Stepwise mutation of a nanobody against 3-dehydroquinate dehydratase

The target was 3-dehydroquinate dehydratase from Chloroflexota, an enzyme of the shikimate pathway. The site combined helices, loops and a short strand, with charged and hydrophobic patches beside an alanine-rich stretch. All structures and outcomes described here were computed, and none was measured experimentally.

Target sequence: MMRVLLINGPNLNKLGTRKPEVYGTTTLEQVILKVRNHASARGATLVDFQSNHEGAIIDWLQEMAGGADGIVINPGGLAHYSVALRDALEDTNLPVVEIHISDPATREDFRHRFVTATAAAATVTGKGWRGYLEAVDRLAEIVERSRKQ

Starting nanobody sequence: QVQLQESGGGLVQAGGSLRLSCAASGGTTSNSAMAWFRQAPGKAREFAAGISGRFDVTDYEDSVKGRFTISRDNAKNTMYLQMNSLKPEDTAVYYCAAAEPGIFLVQKEPSGYAYWGKGTQVTVSS

Computed backbone of the complex, before any changes:
């Protein structure tokens, strides 16, 4: 059974109330439940973590990566500047799918650069919380393909 | 510094096949996203196909999906584009491109790539 790490970065603990015109009204807790059920139907277990602290995310990733098959991450604003997180993701040697609920290309100019995504195998943007479901599917396909090679 | 050289272009009738090669020298490309771009006469250079650094995740422009297959052989430091069911609108100069080492993600914009070949002409006659 495939083990997936689901990581949510800064401010995503406020999902559902923060800027609902951008992020919608579904809470992070509700999203995680939906994603866990989706992953289970595909033969994957989900271990999730959210933090507003870059270092906590990196520490958690370093602790958990050895038992995992892949990573789905919404890095929040860290996506645009965190070389430290990017390097931590690269160092896991796991496939990474990066997800953003909104499309950063349609937002402020400072969101148009994607530092952490350079270490990802694929990205999913602008599909709301359902983007997490697509990200799990993309990750599962990558892991299944690498196991056949 | 990485240098890229395309080969395998030429003239082919519609419905035919070609296989393009992109040989890299001066450094390994296995840890870099690589892509094929194409430029038809009077048009901008456009993404055709890409392959990620690590895990070899592929991505294709819609108009070539199902007909083109990108692959790489890291032992030979060479990327390939197998082009089947060719159409006259596939006529273009084809460029291979590589991202800086450590950039795994396939980018669809030319600005995502640091190293470029000089291109190889593909001409598909009706």
């Amino acid at each position: 059974m495939m083990r997936v790490l689901l990581i949510n970065g800064p401010n995503l603990n406020k999902l559902g109330t923060r800027k609902p015109e951008v992020y919608g009204t579904t809470t992070l807790e509700q999203v995680i439940l939906k994603v866990r059920n989706h992953a289970s139907a595909r033969g994957a277990t989900l271990v999730d973590f959210q933090s507003n602290h870059e270092g906590a995310i990196i520490d958690w990733l370093q602790e958990m990566a050895g038992g995992a098959d892949g990573i789905v991450i919404n890095p929040g604003g860290l996506a645009h500047y965190s070389v430290a997180l990017r390097d931590a993701l690269e160092d896991t040697n796991l496939p990474v799918v990066e997800i953003h609920i909104s499309d950063p290309a349609t937002r402020e100019d400072f969101r148009h650069r994607f530092v952490t995504a350079t270490a990802a195998a694929a990205t999913v943007t602008g599909k709301g919380w359902r983007g997490y479901l697509e990200a799990v599917d993309r990750l599962a396909e990558i892991v299944e393909r690498s196991r056949k090679q | 510094q990485v240098q890229l050289q395309e080969s395998g272009g030429g003239l082919v009738q519609a419905g035919g096949s070609l296989r393009l090669s992109c040989a890299a020298s001066g450094g390994t490309t296995s840890n870099s996203a690589m892509a094929w771009f194409r430029q038809a006469p009077g048009k901008a250079r456009e993404f055709a196909a890409g392959i990620s650094g690590r895990f070899d995740v592929t991505d294709y422009e819609d108009s070539v999906k199902g007909r083109f297959t990108i692959s790489r052989d890291n032992a030979k430091n060479t990327m390939y584009l197998q082009m089947n069911s060719l159409k006259p609108e596939d006529t273009a100069v084809y460029y291979c491109a590589a991202a800086e080492p450590g950039i795994f993600l396939v980018q669809k914009e030319p600005s995502g790539y640091a190293y470029w070949g000089k291109g190889t002409q593909v001409t598909v006659s009706s």

Residues are numbered sequentially along each chain, without an antibody numbering scheme. In the starting model, the nanobody's CDR2 loop lay against target E90, N93, L94, P95 and I142, while CDR3 reached target R86 and E90 and ran along A117 to T123. Every mutation was in the nanobody, and each step was built on and compared with the running best, initially the starting design.

Step 1 was R54F/L105K. In CDR2, R54 had hydrogen-bonded to target N93 and the E90 backbone; in CDR3, L105 had rested on target A117, A122 and T123. Predicted affinity fell sharply, and no reliable binding mode emerged. Phenylalanine cannot make arginine's side-chain hydrogen bonds, and lysine brought charge to an uncharged patch, so either could have been responsible.

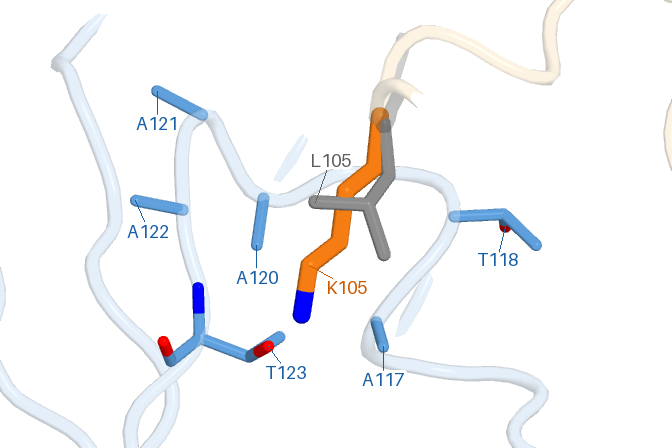
L105K overlaid on the earlier design's pose near target A117, A122 and T123, with the old side chain gray, the new one orange and target residues blue. Dashes in these pictures mark polar contacts in a single prediction; the text counts only contacts that most of the models share.

Step 2 introduced I103D/F104P in CDR3. I103 had packed against target T118, and F104 had contacted E90 and A119 while forming a backbone-to-backbone hydrogen bond with T118. Predicted affinity decreased greatly, leaving the complex without a dependable model. Proline lacks an amide hydrogen and may have disrupted the backbone pairing, although the new negative charge could also have contributed.

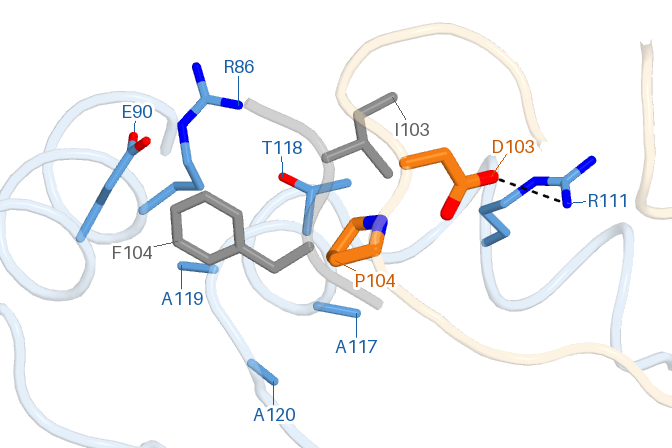
I103D/F104P near target R86, E90, T118 and A119.

Step 3 combined N31Q in CDR1 with S52L in CDR2, whose original residues only grazed target E90 and A121, respectively. Predicted affinity fell. Neither new side chain held a consistent contact, so the added bulk apparently gained nothing, but the contacts did not explain the decline.

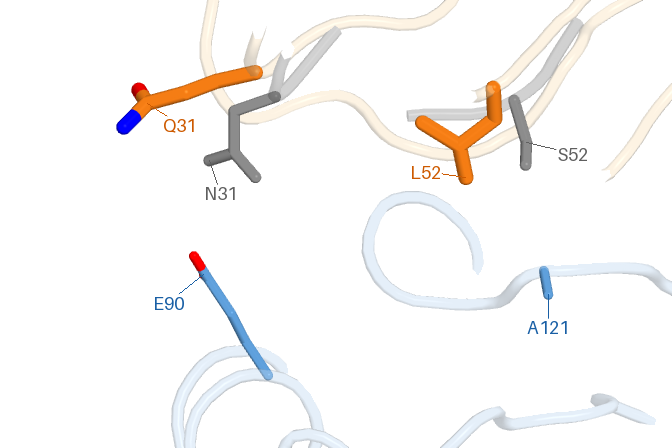
N31Q/S52L with target E90 and A121.

In step 4, S52R alone replaced the serine at the edge of target A121. A large decrease in predicted affinity followed, and the nanobody could not be placed with confidence. Together with step 3, this suggested little room for a long side chain here.

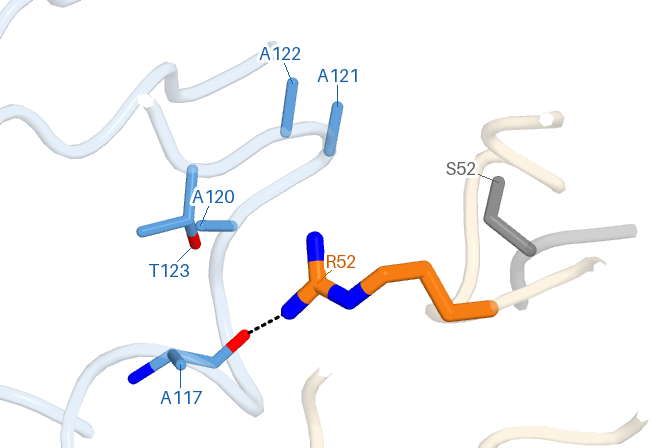
S52R beside target A120, A121 and A122.

Step 5 tested V57T/I103L, where V57 in CDR2 had leaned on target I142 and I103 on T118. Predicted affinity decreased. L103 still packed against T118, and nanobody F55 gained contact with target A121 and a backbone hydrogen bond to R145, but T57 only brushed I142 and its neighbors. Exchanging a methyl for a hydroxyl plausibly loosened a hydrophobic contact, though the mutations were not separated.

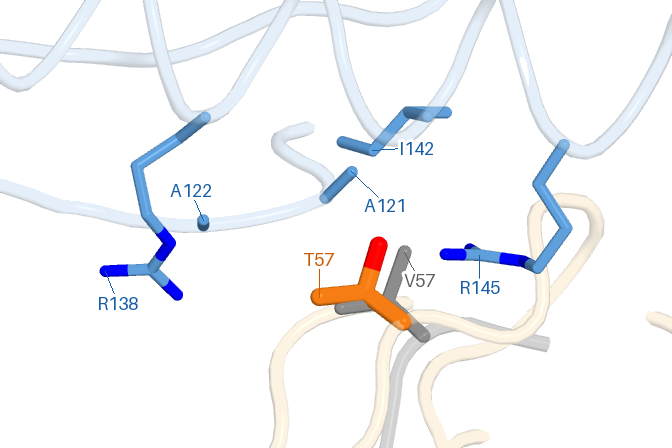
V57T near target A121, R138, I142 and R145.

Step 6, V57T/F104D, altered the valine against target I142 and the phenylalanine against E90 and A119. Predicted affinity dropped steeply, with no credible arrangement of the complex. Aspartate may have been repelled by target E90, adding to any cost of T57.

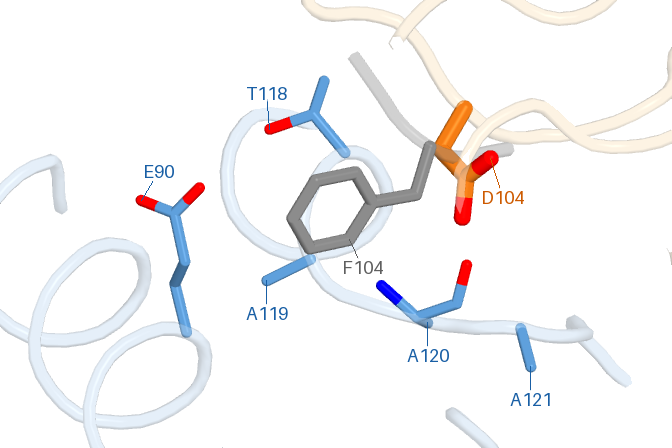
F104D near target E90, T118 and A119.

Step 7 paired N31F/F55E. N31 had made only slight contact with target E90, whereas F55 in CDR2 had covered L94, P95 and I142. Predicted affinity fell substantially, and the model did not settle on a binding mode. A carboxylate on that hydrophobic patch was the likelier cause, although F31 could not be excluded.

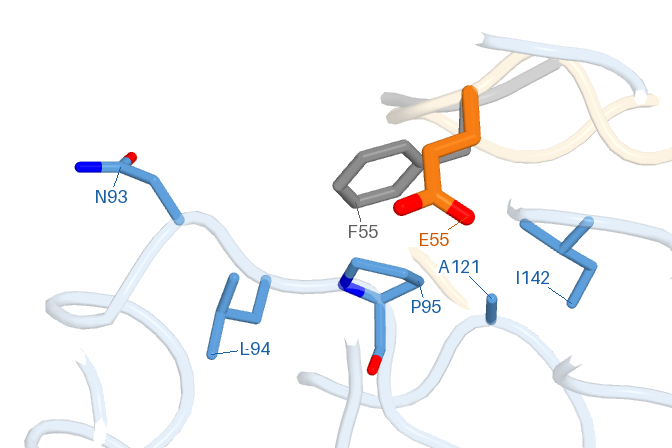
F55E overlaid on the earlier design's pose by target L94, P95 and I142.

Step 8 introduced I103Q/L105Q, replacing the aliphatic residues on target T118 and on A117, A122 and T123. Predicted affinity rose, and this variant became the running best. Q103 remained against T118, which nanobody F104 now also touched. Q105 packed along target A121 to T123 and hydrogen-bonded to the backbones of A117 and T123 and to the T123 side chain. Small target side chains probably left the backbone accessible to a neutral amide. The new bonds pointed to Q105, but neither mutation was tested alone.

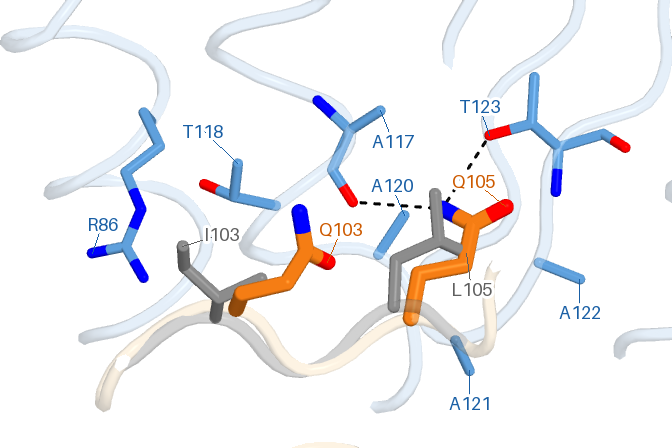
I103Q/L105Q along target A117, T118 and A121 to T123.

Step 9 applied R54G/V57I to the arginine bonded to target E90 and N93 and the valine on I142. The decrease in predicted affinity was large, and the nanobody's placement became uncertain. Glycine removed the hydrogen-bonding side chain and may have loosened CDR2, while isoleucine may have crowded its neighbors.

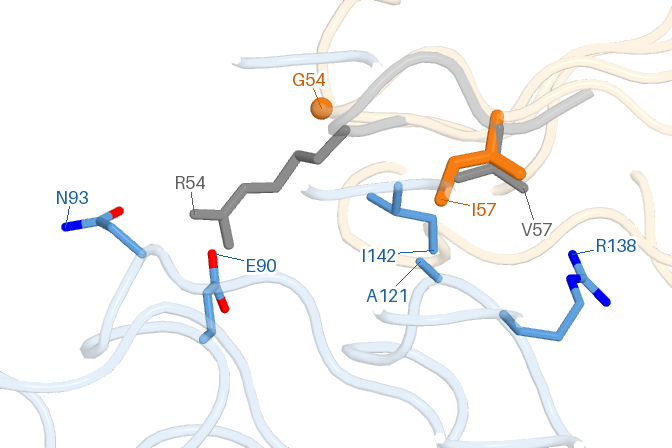
R54G/V57I overlaid on the earlier design's pose near target E90, N93 and I142.

Step 10 was D56E/Q103R. D56 in CDR2 had lightly touched target R145, and Q103 had lain against T118. Predicted affinity fell markedly. E56 formed a backbone hydrogen bond to R145, but R103 scarcely reached T118, and nanobody F104 lost its packing there. Weaker packing around T118 may have outweighed the new bond.

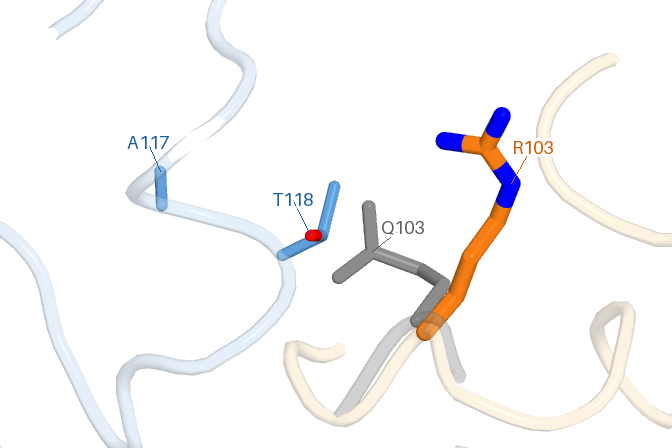
Q103R beside target A117 and T118.

In step 11, F55K alone replaced the ring on target L94, P95 and I142. Predicted affinity decreased sharply, and no trustworthy complex was obtained. As with glutamate in step 7, a charged group seemed poorly suited to this nonpolar surface.

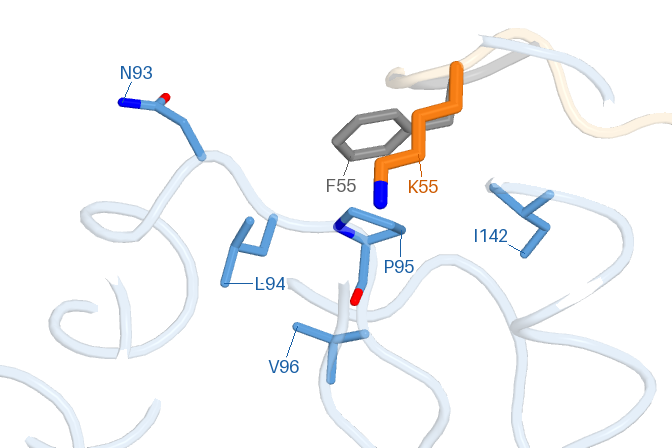
F55K overlaid on the earlier design's pose near target L94, P95 and I142.

Step 12, R54Q/F55L, changed both the hydrogen-bond partner of target E90 and N93 and the ring over L94, P95 and I142. Predicted affinity fell a long way, again without a well-defined binding mode. Both replacements were smaller, so lost reach at 54 or lost coverage at 55 could account for the result.

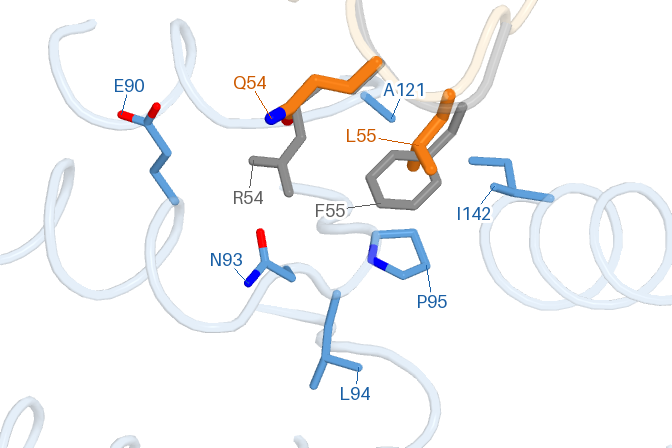
R54Q/F55L overlaid on the earlier design's pose near target E90, N93, L94, P95 and I142.

Step 13 combined F55W/F104Q. F55 had occupied the target's L94, P95 and I142 patch, and F104 had contacted E90, T118 and A119. Predicted affinity increased, and both mutations were carried forward. W55 kept the patch, extended to target N93 and A121, and made a backbone hydrogen bond to R145. Q104 preserved the backbone pairing with T118 and the packing on A119, while nanobody R54 lost its bond to the E90 backbone. The broader indole plausibly covered more surface, although its contribution was not isolated from that of Q104.

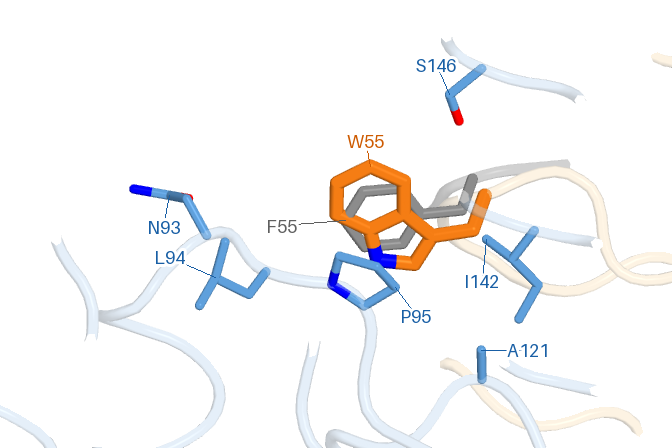
F55W against target N93, L94, P95, A121 and I142.

Step 14 made the single mutation G102R in CDR3, where glycine had offered only a backbone hydrogen bond to target R86. Predicted affinity rose, making this the running best. R102 retained that bond and formed salt bridges with target D87 and E90, and nanobody Q104 gained a hydrogen bond to the A121 backbone. Attraction to the acidic pair apparently outweighed the nearby positive charge of R86.

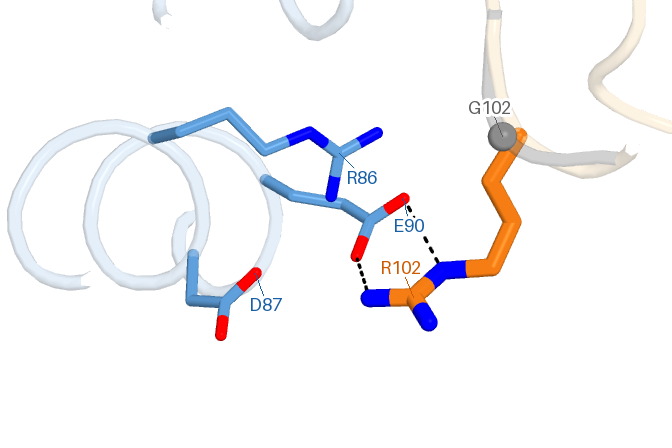
G102R among target R86, D87 and E90.

In step 15, R102L replaced the arginine engaging target R86, D87 and E90. Predicted affinity decreased greatly. L102 packed against T118 instead, without the salt bridges or the bond to R86. Nanobody R54 lost target N93, and Q104 lost its bond to A121 and exchanged its backbone pairing with T118 for other contacts with that residue. Leucine could not complement the acidic pair, and the disturbance seemed to spread across both loops.

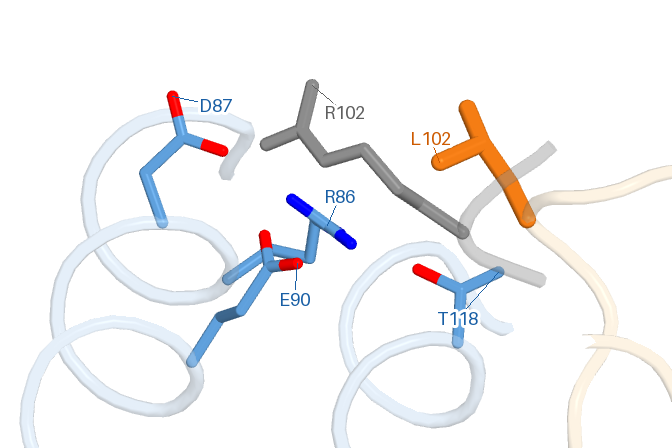
R102L with target R86, D87, E90 and T118.

Step 16 tested R102P at the same arginine, with its salt bridges to target D87 and E90 and backbone bond to R86. There was a large fall in predicted affinity. P102 merely rested against R86. Despite some new contacts from nanobody Q104 and Q105, the R54 bond to target N93, the Q103 packing on T118 and the Q104 backbone pairing were lost. Proline removed the charge and probably constrained the loop unfavorably.

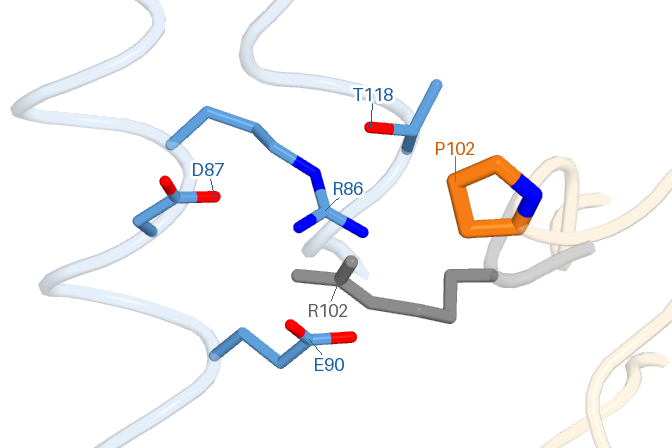
R102P with target R86, D87, E90 and T118.

The best design overall came from step 14 and carried F55W/G102R/I103Q/F104Q/L105Q. Its predicted affinity was far above that of the starting design, and its interface was modelled with confidence.

Final nanobody sequence: QVQLQESGGGLVQAGGSLRLSCAASGGTTSNSAMAWFRQAPGKAREFAAGISGRWDVTDYEDSVKGRFTISRDNAKNTMYLQMNSLKPEDTAVYYCAAAEPRQQQVQKEPSGYAYWGKGTQVTVSS

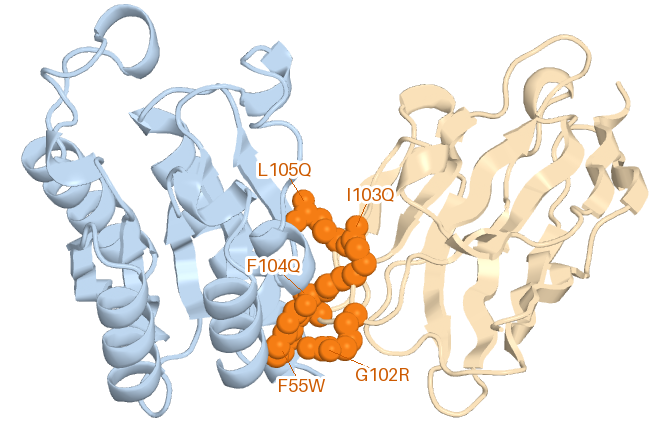
The final complex, with the target pale blue, the nanobody pale orange and side chains that differ from the start shown as orange spheres.

In CDR2, the predictions favored a large aromatic residue at 55 over target L94, P95 and I142, flanked by R54 bonding to N93 and V57 against I142, although the last two were only ever mutated alongside other positions. In CDR3, they favored arginine at 102 for target D87 and E90, followed by neutral glutamines: Q103 against T118, Q104 pairing backbones with T118, and Q104 and Q105 hydrogen-bonding to the exposed backbone between A117 and T123. They disfavored bulk at 52, charge at 55, and leucine or proline at 102. Less certainly, because the evidence came from paired mutations, they also argued against replacing R54 or V57, placing proline at 104, or adding charge at 103 to 105.